# Nanobody mutations at the interface with a Rhodobacterales antibiotic biosynthesis monooxygenase

Target, antibiotic biosynthesis monooxygenase: MKYDADPASIVCLSGELLCSCTDDVAVIKDSLPEHIRLTLDEPGCLSFKVWQTDDALVWRVEESFISSLAFSHHLQRTRASAWWAATEAIPRNYRITGLETSE

Starting nanobody, numbered sequentially along the chain: QVQLVESGGGLVQAGGSLRLSCGASGTLSRFWIVGWYRQASGKQRELVASIKIKGTTIYADSVKGRFTISRDNAKNTVYLQMNSLKPEDTAVYYCKAEYQSSDDAADYWGQGTQVTVSS

This is the structural model for those sequences.
């Protein structure tokens, strides 16, 4: 089943990865290229951007997915990935919108 | 630095067809996701269609079955074939390409091309 775009169902995630030391940065740099490739290949991924900010220890994350289901699949794949295994201890400060929350 | 240029917009009667083109100044194969968005007067910009480097596509429900996105990496061009056009399709259509590396990320947008569908 292909994912269909519906503006009301698009899930957006934004925030930061907060490294404590340069070893954390090195782990991200080693692990991130494959994580980017796999995420961009997900059928429901609309946008996926992760980059190091002017503060070398702070990485920005901006992602969007076509639906809550697509986002859930992304989370499941991510939690099973080498990326997660390498970086799970690095604190994340994320904000998510669009998760079937209606007014 | 990448520049995107849309072409192929214009005035067309309902039921007609148009083909939009988005040419890139750099190698399009660097962009995993390229898409078309549209903005009607007074509305928010919305996704129309996107296509990944490996060919996976996403379409808005309102255009499904009528529009087809494709990419030709050799020509550095993404196309939107629009069939069975309706007055509701009237909008400025924008091309977007997403660049991502481990150290850098950016969105590139074209200037837009007007599509007007008369009833």
């Amino acid at each position: 089943m292909k994912y269909d775009a519906d503006p009301a169902s698009i899930v957006c995630l934004s925030g930061e990865l907060l490294c404590s030391c340069t070893d954390d940065v090195a782990v991200i740099k080693d692990s991130l290229p494959e994580h980017i490739r796999l995420t961009l290949d997900e059928p429901g991924c609309l946008s996926f951007k992760v980059w190091q900010t002017d503060d070398a220890l702070v990485w920005r994350v901006e992602e969007s997915f076509i639906s809550s289901l697509a986002f859930s699949h992304h989370l499941q794949r991510t939690r099973a990935s080498a990326w997660w295994a390498a970086t799970e201890a690095i604190p994340r400060n994320y904000r998510i919108t669009g998760l079937e929350t209606s007014e | 630095q990448v520049q995107l240029v849309e072409s192929g917009g214009g005035l067309v009667q309902a039921g007609g067809s148009l083909r939009l083109s988005c040419g890139a100044s750099g190698t399009l194969s660097r962009f995993w996701i390229v898409g078309w968005y549209r903005q009607a007067s007074g509305k928010q910009r919305e996704l129309v269609a996107s296509i990944k480097i490996k060919g996976t596509t996403i379409y808005a429900d309102s255009v499904k079955g009528r529009f087809t996105i494709s990419r030709d990496n050799a020509k550095n061009t993404v196309y939107l074939q629009m069939n069975s056009l309706k007055p509701e399709d009237t909008a400025v259509y924008y091309c977007k390409a997403e660049y991502q590396s481990s150290d850098d990320a950016a969105d590139y947008w074209g200037q837009g091309t007007q599509v007007t569908v008369s009833s």

All structures and outcomes here came from computed predictions of the interface, and no affinity was measured.

## The CDR loops and target residues 37–49

Round 1 changed the nanobody's Ile33 to Phe and Ile58 to Tyr, making it far less likely to bind, by the model. Ile33 in CDR1 had packed against target Leu40 and Cys45, and Ile58 in CDR2 against target Pro43, Gly44, Leu46 and Ile66. The variant could not be placed reliably. Two added rings may have crowded the interface, and the starting sequence remained the working design.

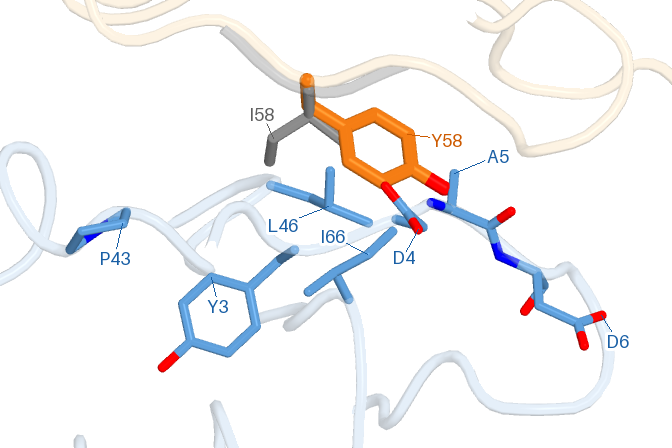
Ile58 to Tyr, overlaid on the earlier pose near target Pro43, Leu46 and Ile66, with the old side chain gray, the new one orange and target residues blue. Here and below, any dashes link polar atoms that lie close in one sampled model; the text goes by what most predictions agree on, which may be fewer bonds.

Round 2 made Glu98 to Gln and Ser102 to Ala in CDR3, leaving the predicted likelihood of binding about the same. Gln98 kept the hydrogen bond to the target's Phe48 backbone, but lost the one to Ser47 and the packing on Lys49. Ala102 no longer touched target Pro33. These contacts seemed dispensable in this background, but the mutations were not kept.

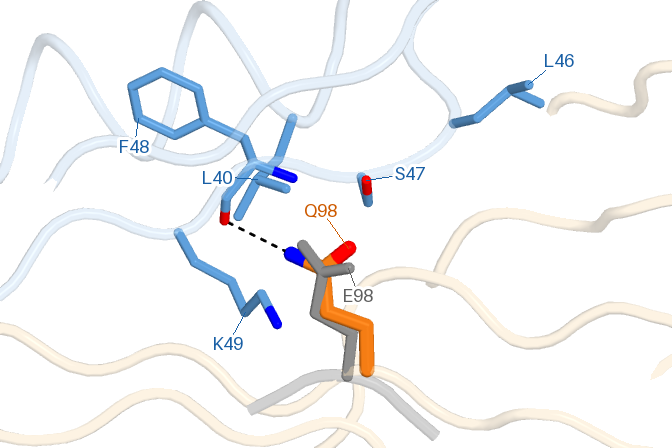
Glu98 to Gln beside target Ser47, Phe48 and Lys49.

In round 3, Ser50 to Asp and Ile58 to Phe lowered the modelled chance of binding, and were dropped. Ser50 in CDR2 had only grazed target Leu46, and the variant had no dependable pose. A carboxylate beside that leucine could be costly to bury, though Phe58 may have contributed.

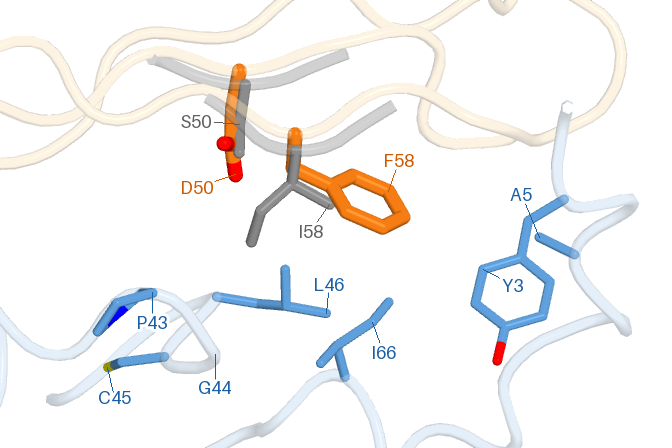
Ile58 to Phe and Ser50 to Asp near target Pro43, Leu46 and Ile66.

Round 4 paired Lys52 to Tyr with Tyr59 to Phe, both in CDR2, and the model found binding much less likely. Lys52 had hydrogen-bonded to the backbone of target Leu40, Glu42 and Cys45, where a helix gives way to a loop, whereas Tyr59 had no lasting contact. An ammonium group can serve three carbonyls at once and tyrosine cannot, which may explain why no clear pose emerged. Neither mutation was retained.

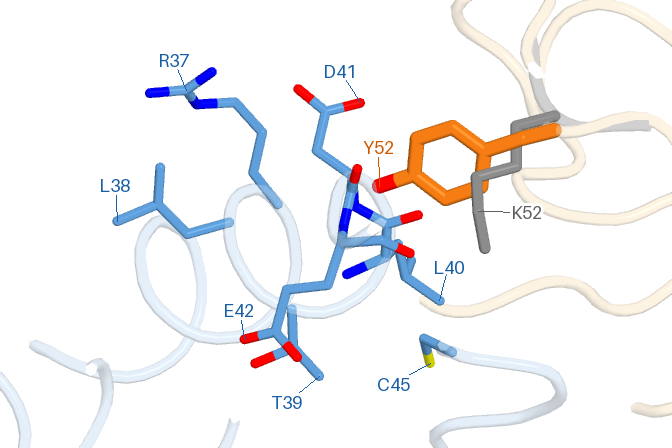
Lys52 to Tyr, overlaid on the earlier pose near target Leu40, Glu42 and Cys45.

With Lys52 to Trp and Ile58 to His in round 5, predicted binding became far less likely, and the pair was discarded. The model could not settle on a placement. A bulky indole with one donor was probably a poor substitute for the lysine, and the histidine's own effect could not be separated.

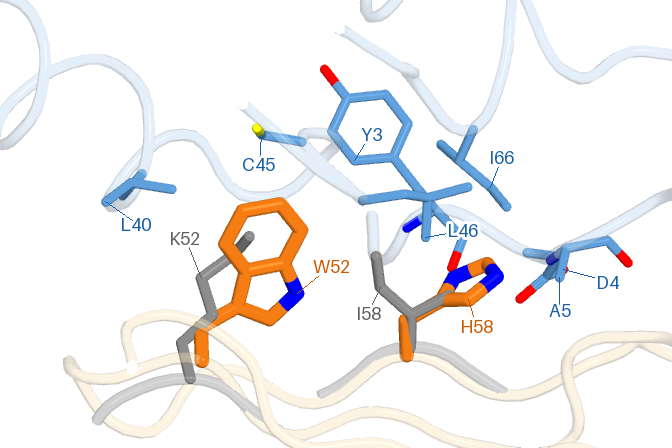
Lys52 to Trp and Ile58 to His, overlaid on the earlier pose near target Leu40, Cys45 and Ile66.

Round 6 introduced Trp32 to Tyr and Asp107 to Pro, giving a nanobody less likely to bind, by the model. Trp32 in CDR1 had rested on target Arg37 and Leu40, and Asp107 in CDR3 had formed a salt bridge with target Lys49. Tyrosine offers less surface, while proline removes the charge and constrains the backbone. Either could explain the uncertain pose, and neither was kept.

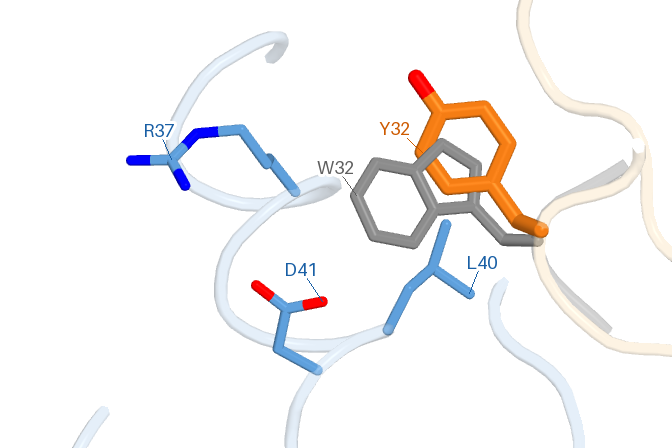
Trp32 to Tyr near target Arg37, Leu40 and Asp41.

Round 7, Lys52 to Arg with Ser102 to Gly, sharply reduced the computed likelihood of binding and was set aside. No reliable pose remained. Arginine preserved the charge, but its broad, flat tip may not fit among backbone groups that suited lysine's compact one. Glycine may also have loosened CDR3 near target Pro33.

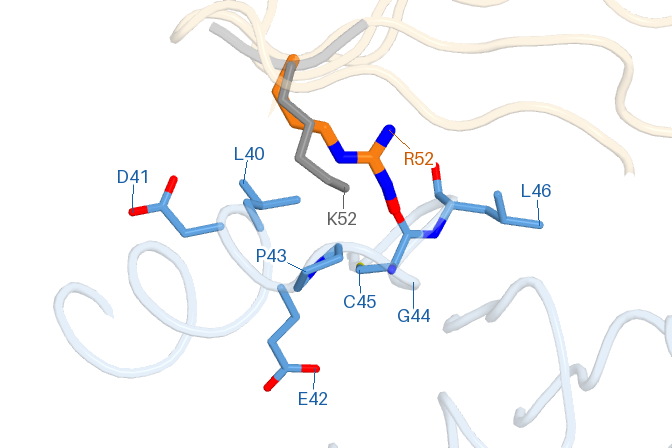
Lys52 to Arg near target Leu40, Glu42 and Cys45.

## CDR3 and the target strand at Lys49

Round 8 changed Ala105 to Val and Asp107 to Glu, and the model rated the result more likely to bind. Val105 packed on target Lys49 and Trp51 as alanine had, presumably with more nonpolar surface, and the longer Glu107 kept the salt bridge to Lys49. Elsewhere, nanobody Glu46 and Asp61 reached target Pro7 and Asp4, while Trp32, Ile33 and Lys52 lost packing on target Arg37, Leu40 and Pro43, respectively. This variant became the working design.

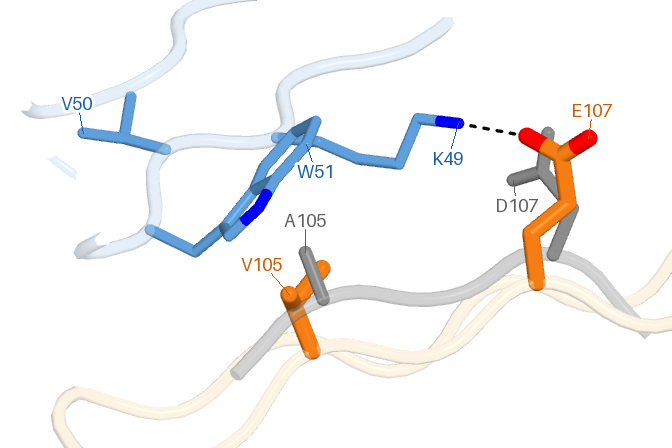
Ala105 to Val and Asp107 to Glu beside target Lys49 and Trp51.

## CDR2 and the surface from target Asp41 to Ile66

In round 9, Ser50 to Gln and Lys52 to Phe made binding far less likely in the model, and were rejected. The variant lacked a trustworthy pose. Phenylalanine cannot supply the lysine's hydrogen bonds, and glutamine may have been too large beside target Leu46.

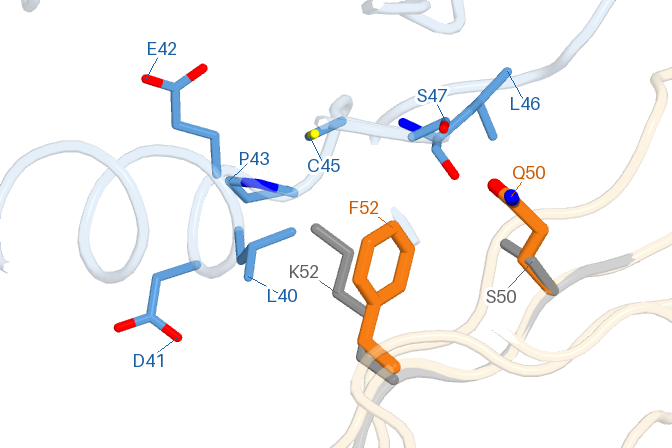
Lys52 to Phe and Ser50 to Gln, overlaid on the earlier pose near target Leu40, Cys45 and Leu46.

Round 10 combined Lys52 to Ile with Lys54 to Leu, and the predicted chance of binding fell steeply. These nonpolar side chains could replace neither the backbone hydrogen bonds of Lys52 nor the salt bridge from Lys54 to target Asp41. No clear placement was found, and both lysines stayed.

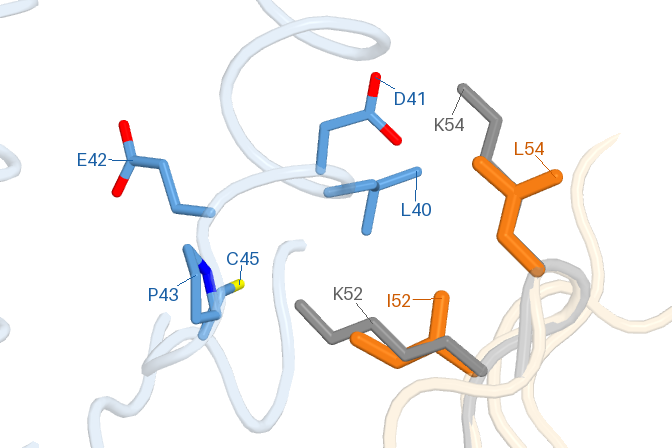
Lys52 to Ile and Lys54 to Leu, overlaid on the earlier pose near target Leu40, Asp41 and Glu42.

Round 11 made Ile58 to His and Ala106 to Glu, yielding a design far more likely to bind, by the model. His58 kept only target Ile66 among the isoleucine's partners, giving up Gly44 and Leu46, and position 106 in CDR3 had no stable contact before or after. These contacts did not explain the gain. However, nanobody Trp32 gained packing on target Cys45, Leu46 and Ser47, while contacts near the target's N-terminus were lost, suggesting that the nanobody had reseated favorably. Both mutations were carried forward.

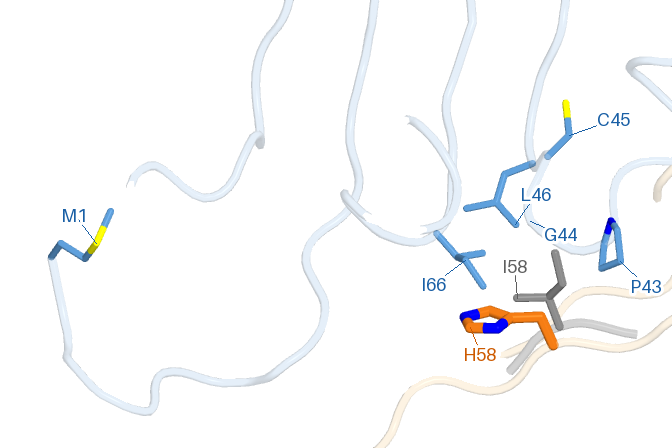
Ile58 to His near target Gly44, Leu46 and Ile66.

After Lys54 to Arg and Lys96 to Met in round 12, the model considered binding much less likely, and the working design stood. Lys54 had paired with target Asp41, and Lys96, at the base of CDR3, had only brushed target Leu46 and Ser47. Arginine can also form a salt bridge, so the old contacts did not readily explain the loss of a reliable pose.

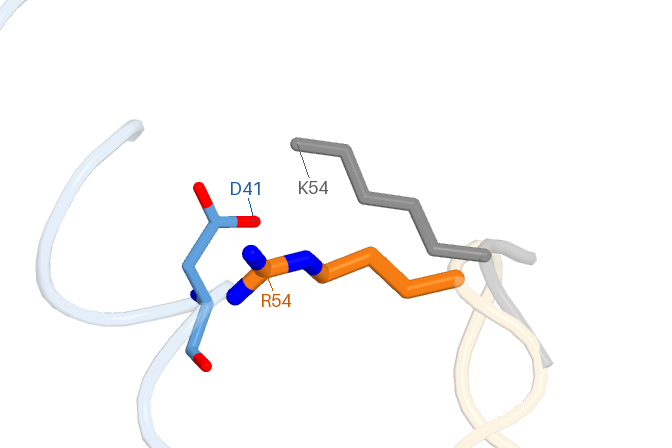
Lys54 to Arg, overlaid on the earlier pose beside target Asp41.

Round 13, His58 to Tyr with Tyr59 to His, raised the modelled likelihood of binding. Tyr58 touched target Leu46 as well as Ile66, plausibly because its larger ring spanned both nonpolar side chains. Position 59 still made no lasting contact, and framework Leu47 gained packing on target Ile10. The pair entered the working design. Tyr58 had also appeared in round 1, but with Phe33 and in a different background.

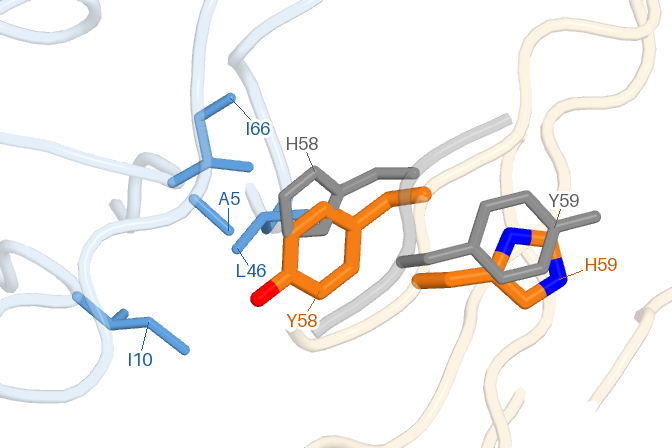
His58 to Tyr and Tyr59 to His near target Ile10, Leu46 and Ile66.

In round 14, Ser50 to His and Ser101 to Ala left the nanobody far less likely to bind, by the model, and were not adopted. The serines had lain just within reach of target Leu46 and Ile36, respectively, and the variant could not be positioned with confidence. As in rounds 3 and 9, a larger residue at position 50 may have lacked room.

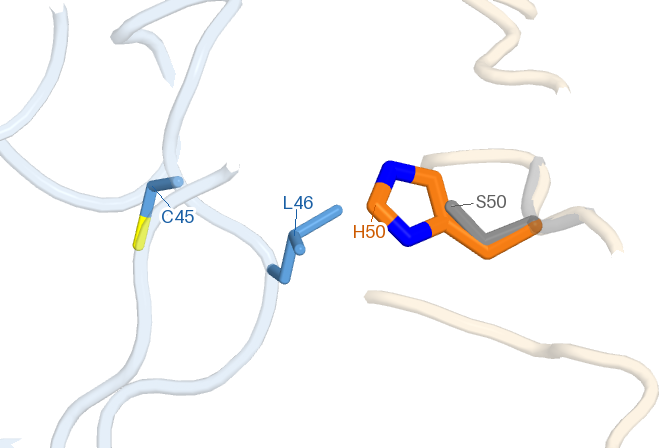
Ser50 to His, overlaid on the earlier pose near target Cys45 and Leu46.

## Target residues 46–49 and their partners

Round 15 made Glu98 to Gln and Glu107 to Asp, with a large drop in the predicted likelihood of binding. Asp107 kept the salt bridge to target Lys49. Gln98 still bonded to the target's Phe48 backbone but lost Ser47, while nanobody Gln100 and Leu47 lost packing on target Lys49 and Ile10. Since Gln98 had been tolerated in round 2, its cost may depend on background, or the shorter acid may have mattered. Both glutamates were retained.

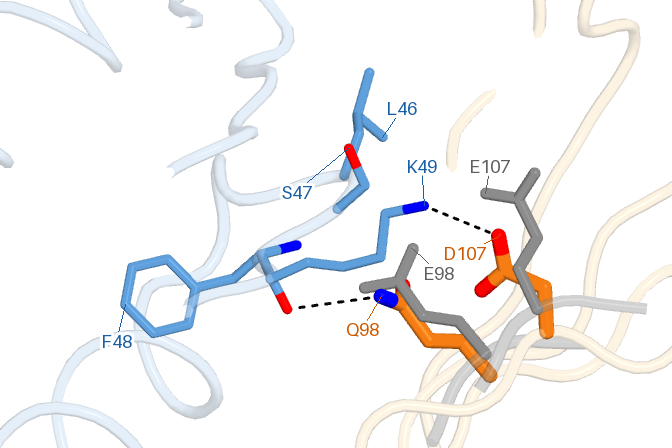
Glu98 to Gln and Glu107 to Asp beside target Ser47, Phe48 and Lys49.

Round 16 tested Trp32 to Met and Tyr58 to Val, which the model judged far less likely to bind. Met32 touched only target Leu40, where tryptophan had also covered Cys45, Leu46 and Ser47, and Val58 reached only target Ile66. The pose shifted, with Lys52 bonding to the target backbone at Pro43 instead of Leu40. Removing both rings from Leu46 probably undermined the packing, and the variant was dropped.

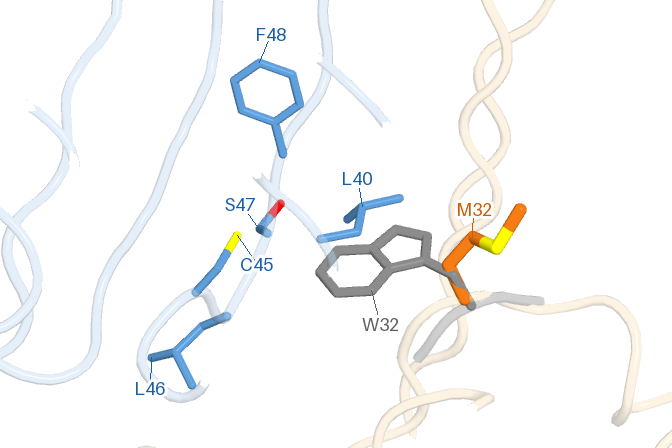
Trp32 to Met near target Leu40, Cys45, Leu46 and Ser47.

In round 17, Tyr58 to Ile and Glu107 to Asp made predicted binding much less likely, and were not kept. Ile58 touched target Gly44, Leu46 and Ile66, and Asp107 still paired with target Lys49. Yet Trp32 left target Cys45, Leu46 and Ser47 and regained Arg37, as in the starting design. Its seating may have mattered more than the breadth of contact at position 58.

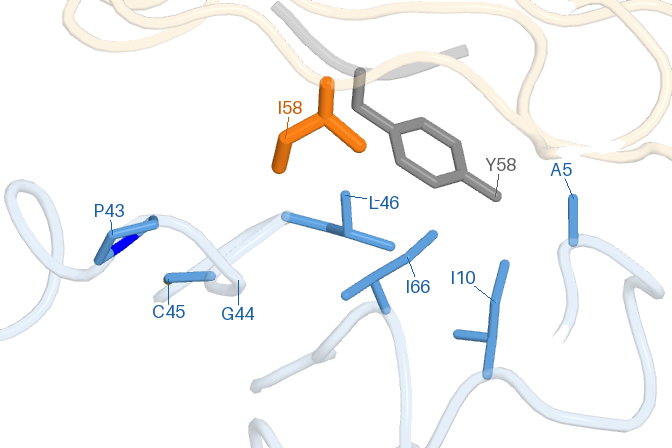
Tyr58 to Ile near target Gly44, Leu46 and Ile66.

Round 18 combined Tyr58 to Ile with Glu98 to Gln, and the computed chance of binding fell far below that of the working design. In a shifted pose, Ile58 touched target Gly44 and Ile66, and Gln98 lost both hydrogen bonds. Trp32 made the same retreat as in round 17, suggesting that the shared Ile58 disfavored its seating on target Leu46. The mutations were discarded.

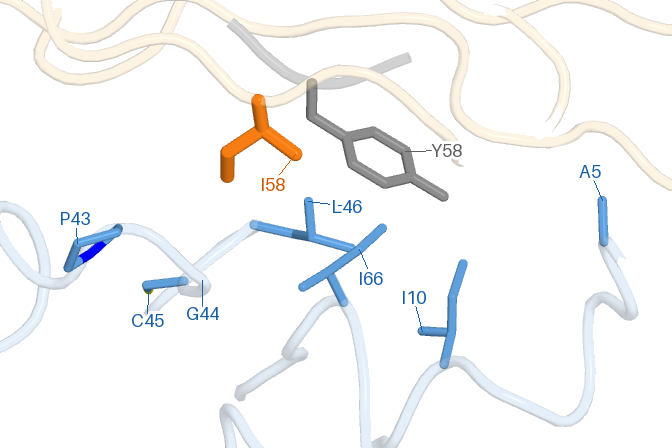
Tyr58 to Ile among target Pro43, Gly44, Leu46 and Ile66.

## The whole interface

The best design was that of round 13, which had a confidently predicted interface and was far more likely to bind than the start, by the model. It carried Ile58 to Tyr, Tyr59 to His, Ala105 to Val, Ala106 to Glu and Asp107 to Glu.

Final sequence: QVQLVESGGGLVQAGGSLRLSCGASGTLSRFWIVGWYRQASGKQRELVASIKIKGTTYHADSVKGRFTISRDNAKNTVYLQMNSLKPEDTAVYYCKAEYQSSDDVEEYWGQGTQVTVSS

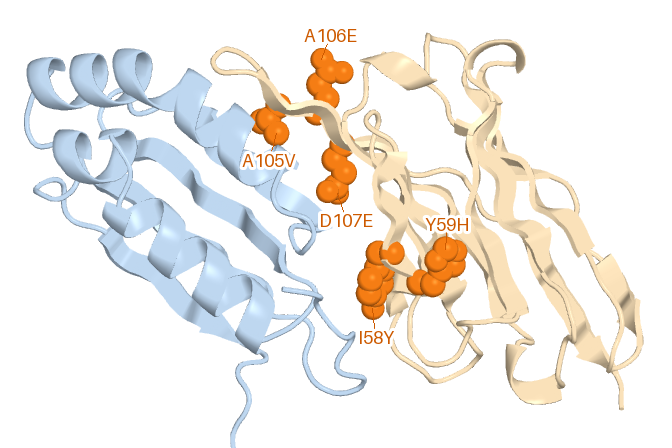
The final complex, with the target pale blue, the nanobody pale orange and the side chains that differ from the start as orange spheres.

Because mutations came in pairs, individual preferences remained inferences. The predictions favored lysine at nanobody position 52, bonded to the backbone of target Leu40, Glu42 and Cys45, with Lys54 paired to target Asp41. They favored nonpolar cover for target Leu46 from Trp32, Ile33, Leu47 and a ring at position 58 that also reached target Ile66. Along the target strand, they favored Glu98 bonding to Ser47 and Phe48, Gln100 bonding to the Val50 backbone, Val105 against Lys49 and Trp51, and Glu107 opposite Lys49.

The changes to avoid, by the model, were replacing Lys52 even with arginine, enlarging Ser50, shrinking Trp32, and, in the final background, putting an aliphatic residue at position 58 or shortening Glu107.